# Designing a nanobody against Cas2

The target is the CRISPR-associated endoribonuclease Cas2 from Negativicutes.

Target sequence: MKKFIVLIIYDIVDNKIRLKMVKCLERYGVRVQKSAFEALLNRKQYDAMIRQCSRLINPNIDSLRIYILDDLVKIYTWGIGERKEQDCVIL

Starting nanobody, numbered sequentially along the chain: QVQLVETGGGLVQAGGSLRLSCVASGGTFELLTVGWFRQAPGKERDFVAGINLGDGNTYYQDSVKGRFTISRDNAKNTVYLQMNSLKPEDTAVYYCKALALYTDPYVLVEYVWGRGTLVTVSS

In silico complex, binder last:
Amino acid sequence: MKKFIVLIIYDIVDNKIRLKMVKCLERYGVRVQKSAFEALLNRKQYDAMIRQCSRLINPNIDSLRIYILDDLVKIYTWGIGERKEQDCVIL
Amino acid sequence: QVQLVETGGGLVQAGGSLRLSCVASGGTFELLTVGWFRQAPGKERDFVAGINLGDGNTYYQDSVKGRFTISRDNAKNTVYLQMNSLKPEDTAVYYCKALALYTDPYVLVEYVWGRGTLVTVSS
């Protein structure tokens, strides 16, 4: 199956729900910021991920943002993104 | 491409009721979430009510809790907003918004907005 890069960004108010989002997204990708994951997914994995993650969002107070990135996108990183740092940049 | 059409808006006196409908059509898709938003004159578009279609969980802005109910019709790709005990401050254009998962492998997730339906609540 063809794979594509997905960037998942969220803002979740409740700490317990935020932890559930982290646990969910760790099955699919890598944490690149405190509230952001990158994943390399096929269509089946993507569909499973979005179904699980959408359940965790309270649309009154939370947000979920997903970007589907093509091969032509260039990603620049500085700090933890290039090296494994012990602290996350996003609080 | 999925299209959303809202119906059921109109003029109603304070204390009255309206039921809005949001009908989704156009192609092969699954709706994951549906929400109602409203925009009063001179105001930003605000969340009103939402439903996750996978688990049935519902969410409401505090100002509408107990007065508004979001629901769905399993057979018709339709989500409703029952609005009871309407107040003049509920006057707005009401929009539905959906998160759609397409069978097309190149369109994976899309937020779709309806065109809106006007609700006017007179005092």

All structures are predicted, and each effect described rests on a computed assessment of the interface rather than a measurement.

## Trial 1

With Y59F+L99R+Y102R, predicted affinity falls sharply. In the starting design, Y59 of CDR2 lies against the target's loop residues N58 and P59. In CDR3, L99 grazes target S54 and the backbone of Y102 hydrogen-bonds to target R43. The variant has no reliable pose, so repulsion between the new arginines and nearby target arginines is only a possible explanation.

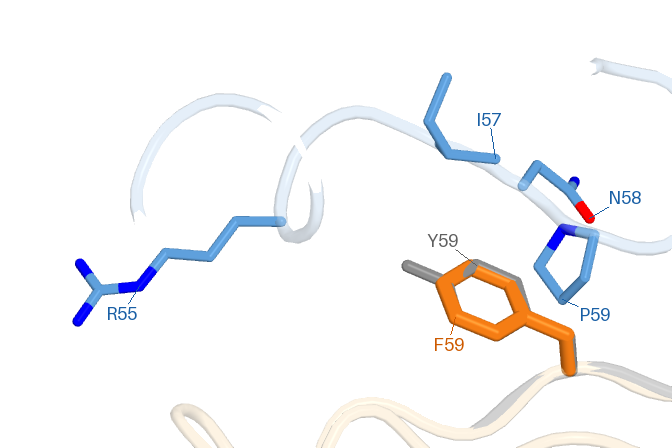
Y59F laid onto the earlier pose near target R55, I57, N58 and P59, with the old side chain gray, the new one orange and target residues blue. The close-ups each come from a single predicted structure, whose polar contacts are dashed; the text counts only contacts that most of the models share.

## Trial 2

E30Q+L101Y+T103D+L108Y ranks worse than the starting design. E30 in CDR1 loses the charge behind its salt bridge to target R51, and T103 only brushes target R43. L101 originally rests on the target helix at D47, I50 and R51, and L108 on target F4, R43, Y46 and I68. Tyrosines may be too bulky there, but the variant's placement is too uncertain to tell.

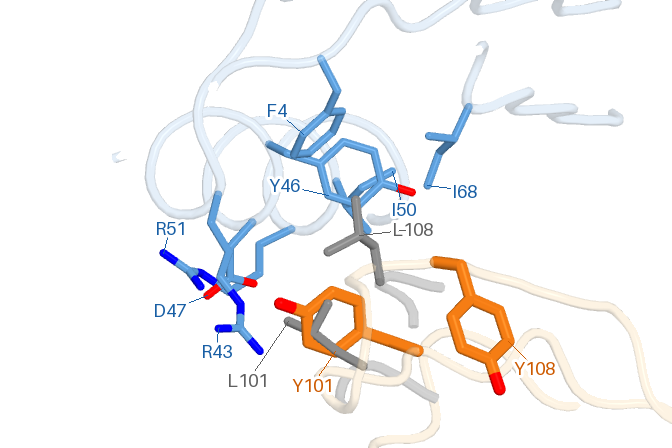
L101Y and L108Y with target F4, R43, Y46, D47, I50, R51 and I68.

## Trial 3

Predicted affinity drops steeply for Y59F+Y102F+D104I+L108D. Y59 and Y102 lose their hydroxyls, and isoleucine displaces D104, whose backbone also bonds to target R43. L108D puts a charge where leucine meets a largely nonpolar patch, which could be costly. Without a dependable pose, no single replacement can be blamed.

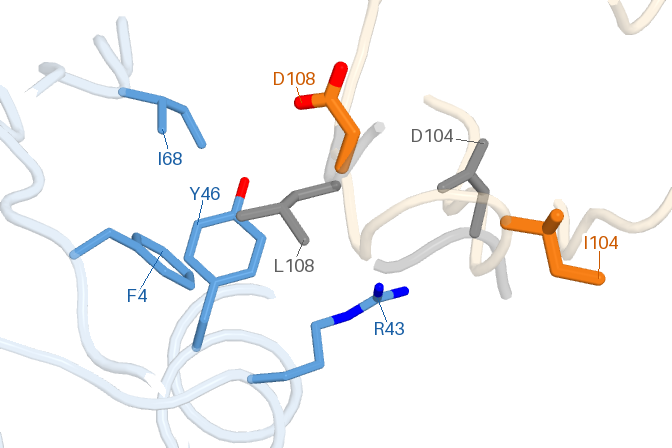
L108D and D104I laid onto the earlier pose near target F4, R43, Y46 and I68.

## Trial 4

D55E+D104Y+P105I+Y111S ranks far worse. Apart from the backbone bond of D104, the original contacts are light: binder D55 with target R55, P105 with target R43, and Y111 with target L64. Removing a proline and changing its neighbour may reshape CDR3, although the model cannot place this variant with confidence.

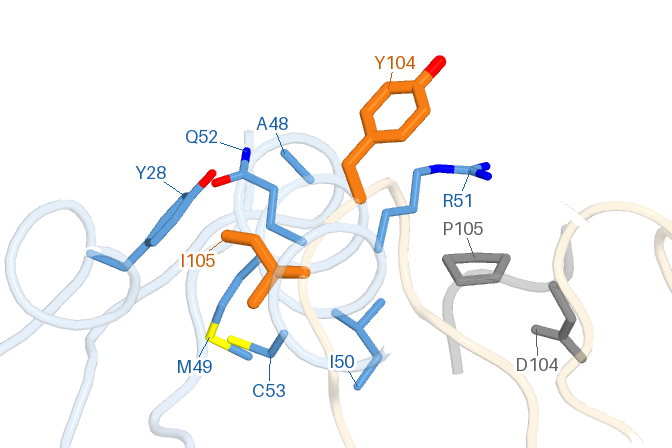
P105I and D104Y laid onto the earlier pose, with target Y28 and A48 through C53.

## Trial 5

G54I+L101H+V107G raises predicted affinity and becomes the best design so far. Binder position 54 in CDR2, previously without a steady contact, now lays an isoleucine against target R55, whose long side chain offers nonpolar surface. H101 keeps the leucine's packing on target D47 and I50, gives up R51, and adds a hydrogen bond to D47. Where V107 only skimmed target R43, the backbone of G107 bonds to target Y46.

Elsewhere, binder L32 gains contact with target S54 and binder T33 with target I57 and P59, while L108 loses its packing on target F4, R43 and Y46. The gain belongs to the three replacements together.

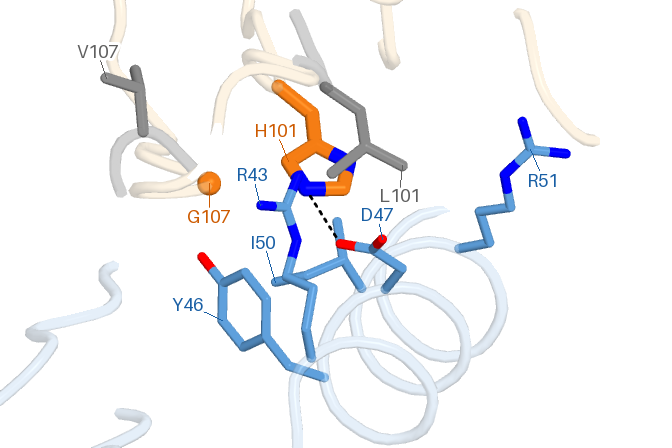
L101H and V107G with target R43, Y46, D47, I50 and R51.

## Trial 6

D55S ranks better still and is carried forward. The binder's aspartate hardly reaches target R55, whereas the serine packs against it. An acid beside an arginine looks attractive, but this one forms no salt bridge, and a small neutral side chain apparently fits more closely.

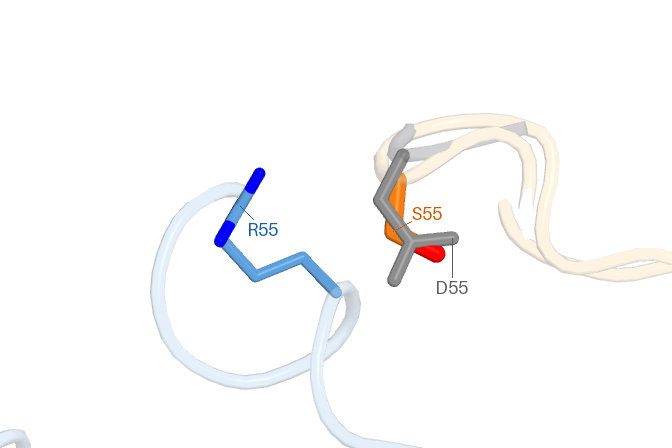
Binder replacement D55S beside target R55.

## Trial 7

Predicted affinity falls with E30R+N57K+E110N. The salt bridge from E30 to target R51 gives way to two neighbouring positive charges. Binder positions 57 and 110 have no steady contact before or after, and the backbone of T103 gains a bond to target R43. The charge reversal is a plausible cost, but it is not tested alone.

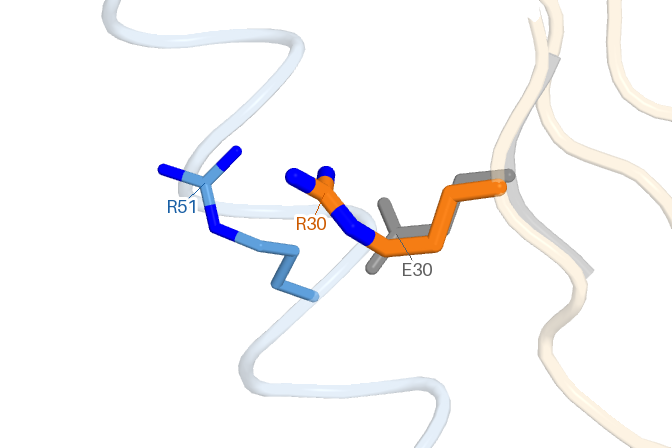
E30R beside target R51.

## Trial 8

T103L+Y106R+E110N leaves predicted affinity essentially unchanged and is not kept. Position 103 still just brushes target R43, position 106 stays in light contact with target R43 and I68, and position 110 has no steady partner. In this pose, these CDR3 side chains seem peripheral enough to tolerate quite different chemistry.

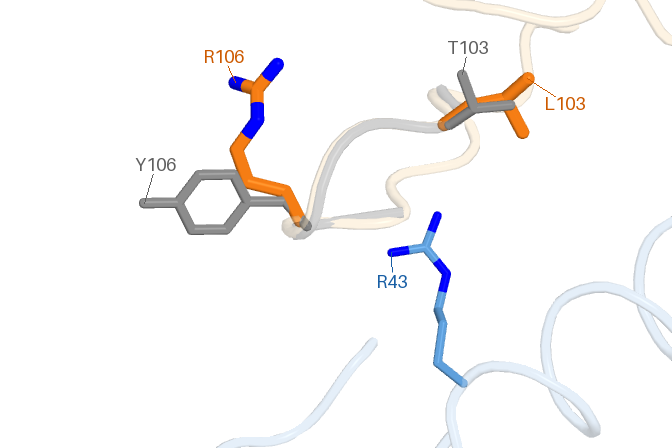
Y106R and T103L near target R43.

## Trial 9

Y102D+Y106R+E110N ranks worse than the best design so far. D102 merely grazes target R43, losing the tyrosine's backbone hydrogen bond, although T103 picks one up. R106 retains only a light touch on target I68. The last two replacements also appear in the neutral trial 8, so suspicion falls on Y102D, which may shift the loop without forming a salt bridge.

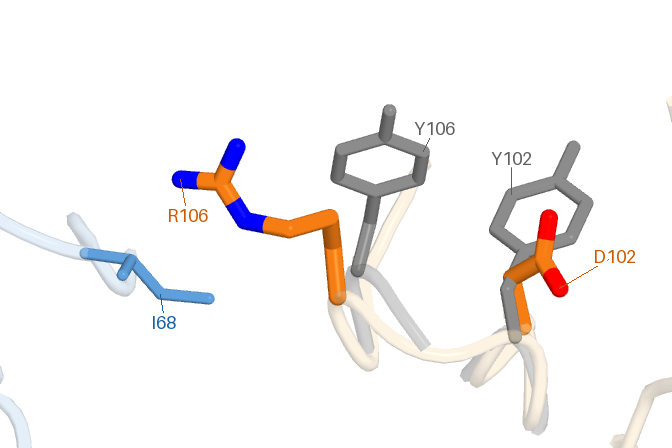
Y106R and Y102D with target I68.

## Trial 10

On its own, D104S lowers predicted affinity. The backbone of D104 hydrogen-bonds to target R43, whereas S104 has no lasting contact. Serine has the same backbone atoms, so the aspartate side chain probably helps hold this version of CDR3 in position.

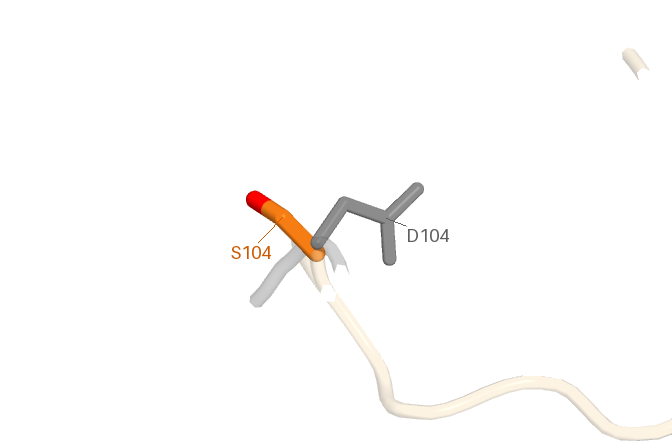
D104S, with no target residue close enough to be drawn.

## Trial 11

L32S+Y59G+T103I+D104I ranks far worse. It removes the CDR1 leucine lying on target I50 and S54 and the ring covering target N58 and P59. It also alters the light contact of T103 and the backbone-bonded position 104, both at target R43. No trustworthy pose emerges, and the four effects cannot be separated here.

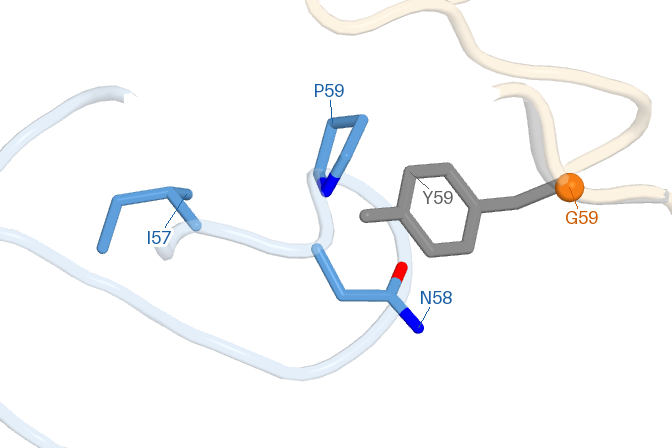
Y59G laid onto the earlier pose near target I57, N58 and P59.

## Trial 12

L32S alone brings a large fall in predicted affinity, again without a reliable pose. Serine is presumably too short and polar to replace the leucine's packing on target I50 and S54. This replacement could by itself account for trial 11, which therefore says little about its other three.

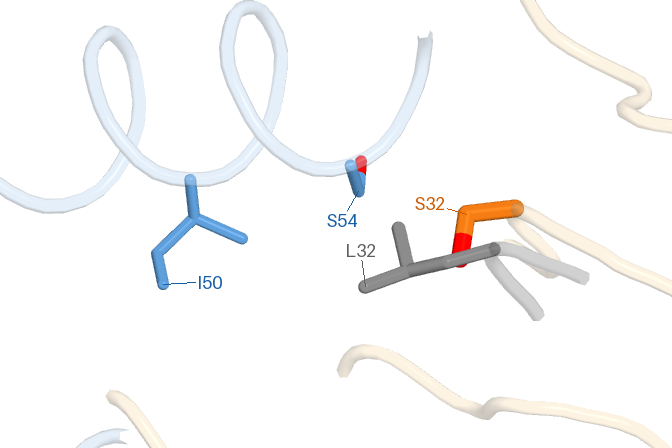
L32S with target I50 and S54.

## Trial 13

Predicted affinity rises with E30R+L108G+E110N, which becomes the best design so far. R30 again trades a salt bridge for a like charge near target R51. L108 by now only skims target Y46 and I68, and G108 lightly touches these and I66. N110, unlike the glutamate, hydrogen-bonds to target R65.

The wider CDR3 contacts shift: L99 packs on target L64, and Y106 on target F4 and R43. Meanwhile H101 loses its hold on target D47, and Y102 its bond to target R43. Trial 7 shares E30R and E110N but has N57K instead of L108G, which suggests that a second consecutive glycine lets the loop settle against the target's strands. Neither trial shows that R30 itself helps.

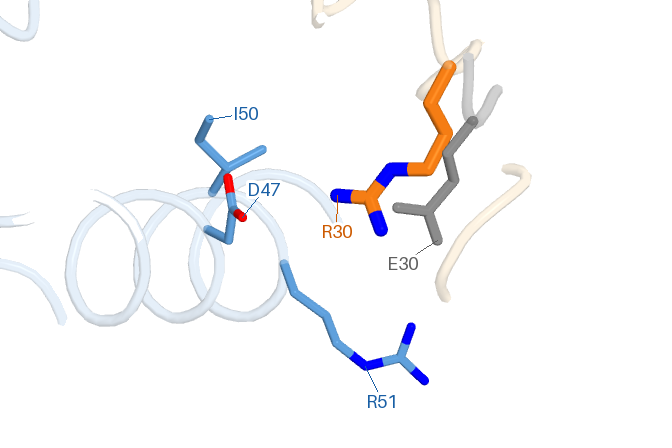
E30R with target D47, I50 and R51.

## Trial 14

G50L+Y106R+V109I+Y111H ranks far worse. Binder G50 in CDR2 sits just within reach of target P59, where leucine may not fit. Y106 packs on target F4, R43, Y46 and I68 and hydrogen-bonds to D47. V109 contacts target I50 and I66, pairing backbones with the latter, while Y111 rests on target S63 and bonds to the backbone of L64. The variant has no convincing pose, leaving the cause unresolved.

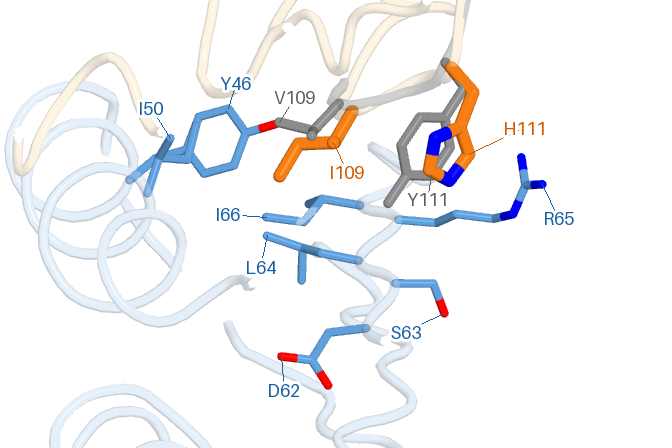
V109I and Y111H laid onto the earlier pose near target Y46, I50 and D62 through I66.

## Trial 15

N57K+A100V+D104S+Y106R ranks better and takes over as the best design so far. Binder positions 57 and 100 make no steady contact in either form. R106 gives up the tyrosine's packing and hydrogen bond, only grazing target I68 and D70. The backbone of P105 gains a bond to target R43, and binder T33 loses its packing on target P59.

S104 lightly touches target R43. Unlike in trial 10, D104 has no bond to lose, which may explain why serine is now tolerated. The contacts do not readily explain the overall gain.

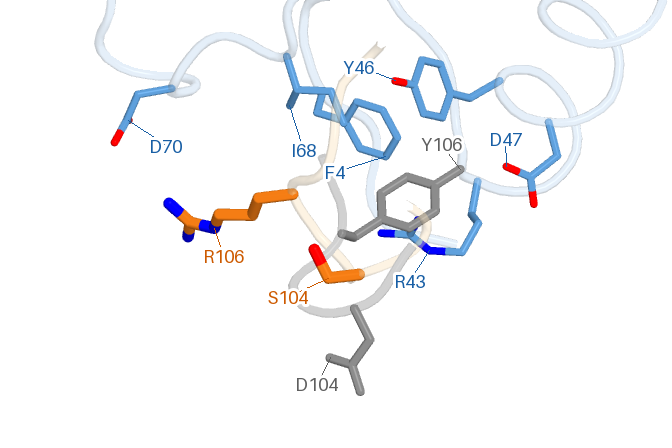
Y106R and D104S with target F4, R43, Y46, D47, I68 and D70.

## Trial 16

With V109T, predicted affinity falls sharply. Threonine preserves the backbone pairing and packing with target I66, and even adds a hydrogen bond to its backbone, but loses target I50. Elsewhere, binder T33 regains target P59, binder F47 loses it, and H101 gains target Y46. Valine and threonine are similar in shape, so the likely cost is a hydroxyl replacing a methyl between two isoleucines.

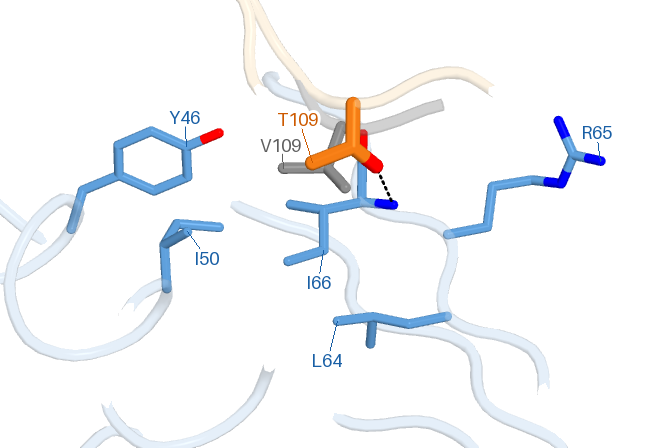
V109T with target Y46, I50, L64, R65 and I66.

## The final design

The best design overall comes from trial 15 and combines the replacements of trials 5, 6, 13 and 15. It ranks far better than the start, and its interface is predicted with confidence.

Final sequence: QVQLVETGGGLVQAGGSLRLSCVASGGTFRLLTVGWFRQAPGKERDFVAGINLISGKTYYQDSVKGRFTISRDNAKNTVYLQMNSLKPEDTAVYYCKALVHYTSPRGGVNYVWGRGTLVTVSS

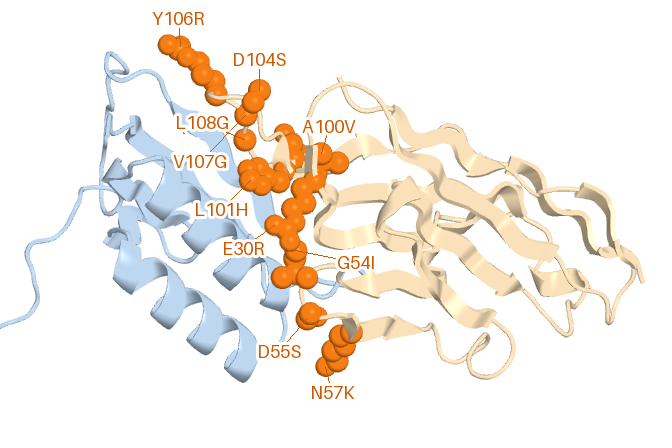
The whole final complex, with the target pale blue, the binder pale orange and side chains that differ from the start as orange spheres.

## What the predictions favor

The predictions favor nonpolar side chains around target I50. Binder L32 covers I50 and S54, and V109 bridges I50 and I66. A polar replacement at either position is enough to lower predicted affinity sharply.

At target R55, the favored arrangement is close packing by binder I54 and a small, neutral S55, with N52 hydrogen-bonding to the nearby target backbone. Binder T33, framework F47 and Y59 cover the target loop from I57 to N60, though none is tested alone.

In CDR3, glycines at 107 and 108 accompany the better designs, probably by allowing a close approach. The backbones of P105, G107 and V109 bond to target R43, Y46 and I66, respectively. L99, H101 and Y111 add packing on target L64, I50 and S63.

The changes to avoid are those that strip nonpolar packing from positions 32 and 109, even in exchange for a hydrogen bond. Charge pairing is a weaker guide, since the final design tolerates R30 beside target R51. Positions 104 and 106 appear to depend on the rest of the loop and are best reassessed whenever CDR3 shifts.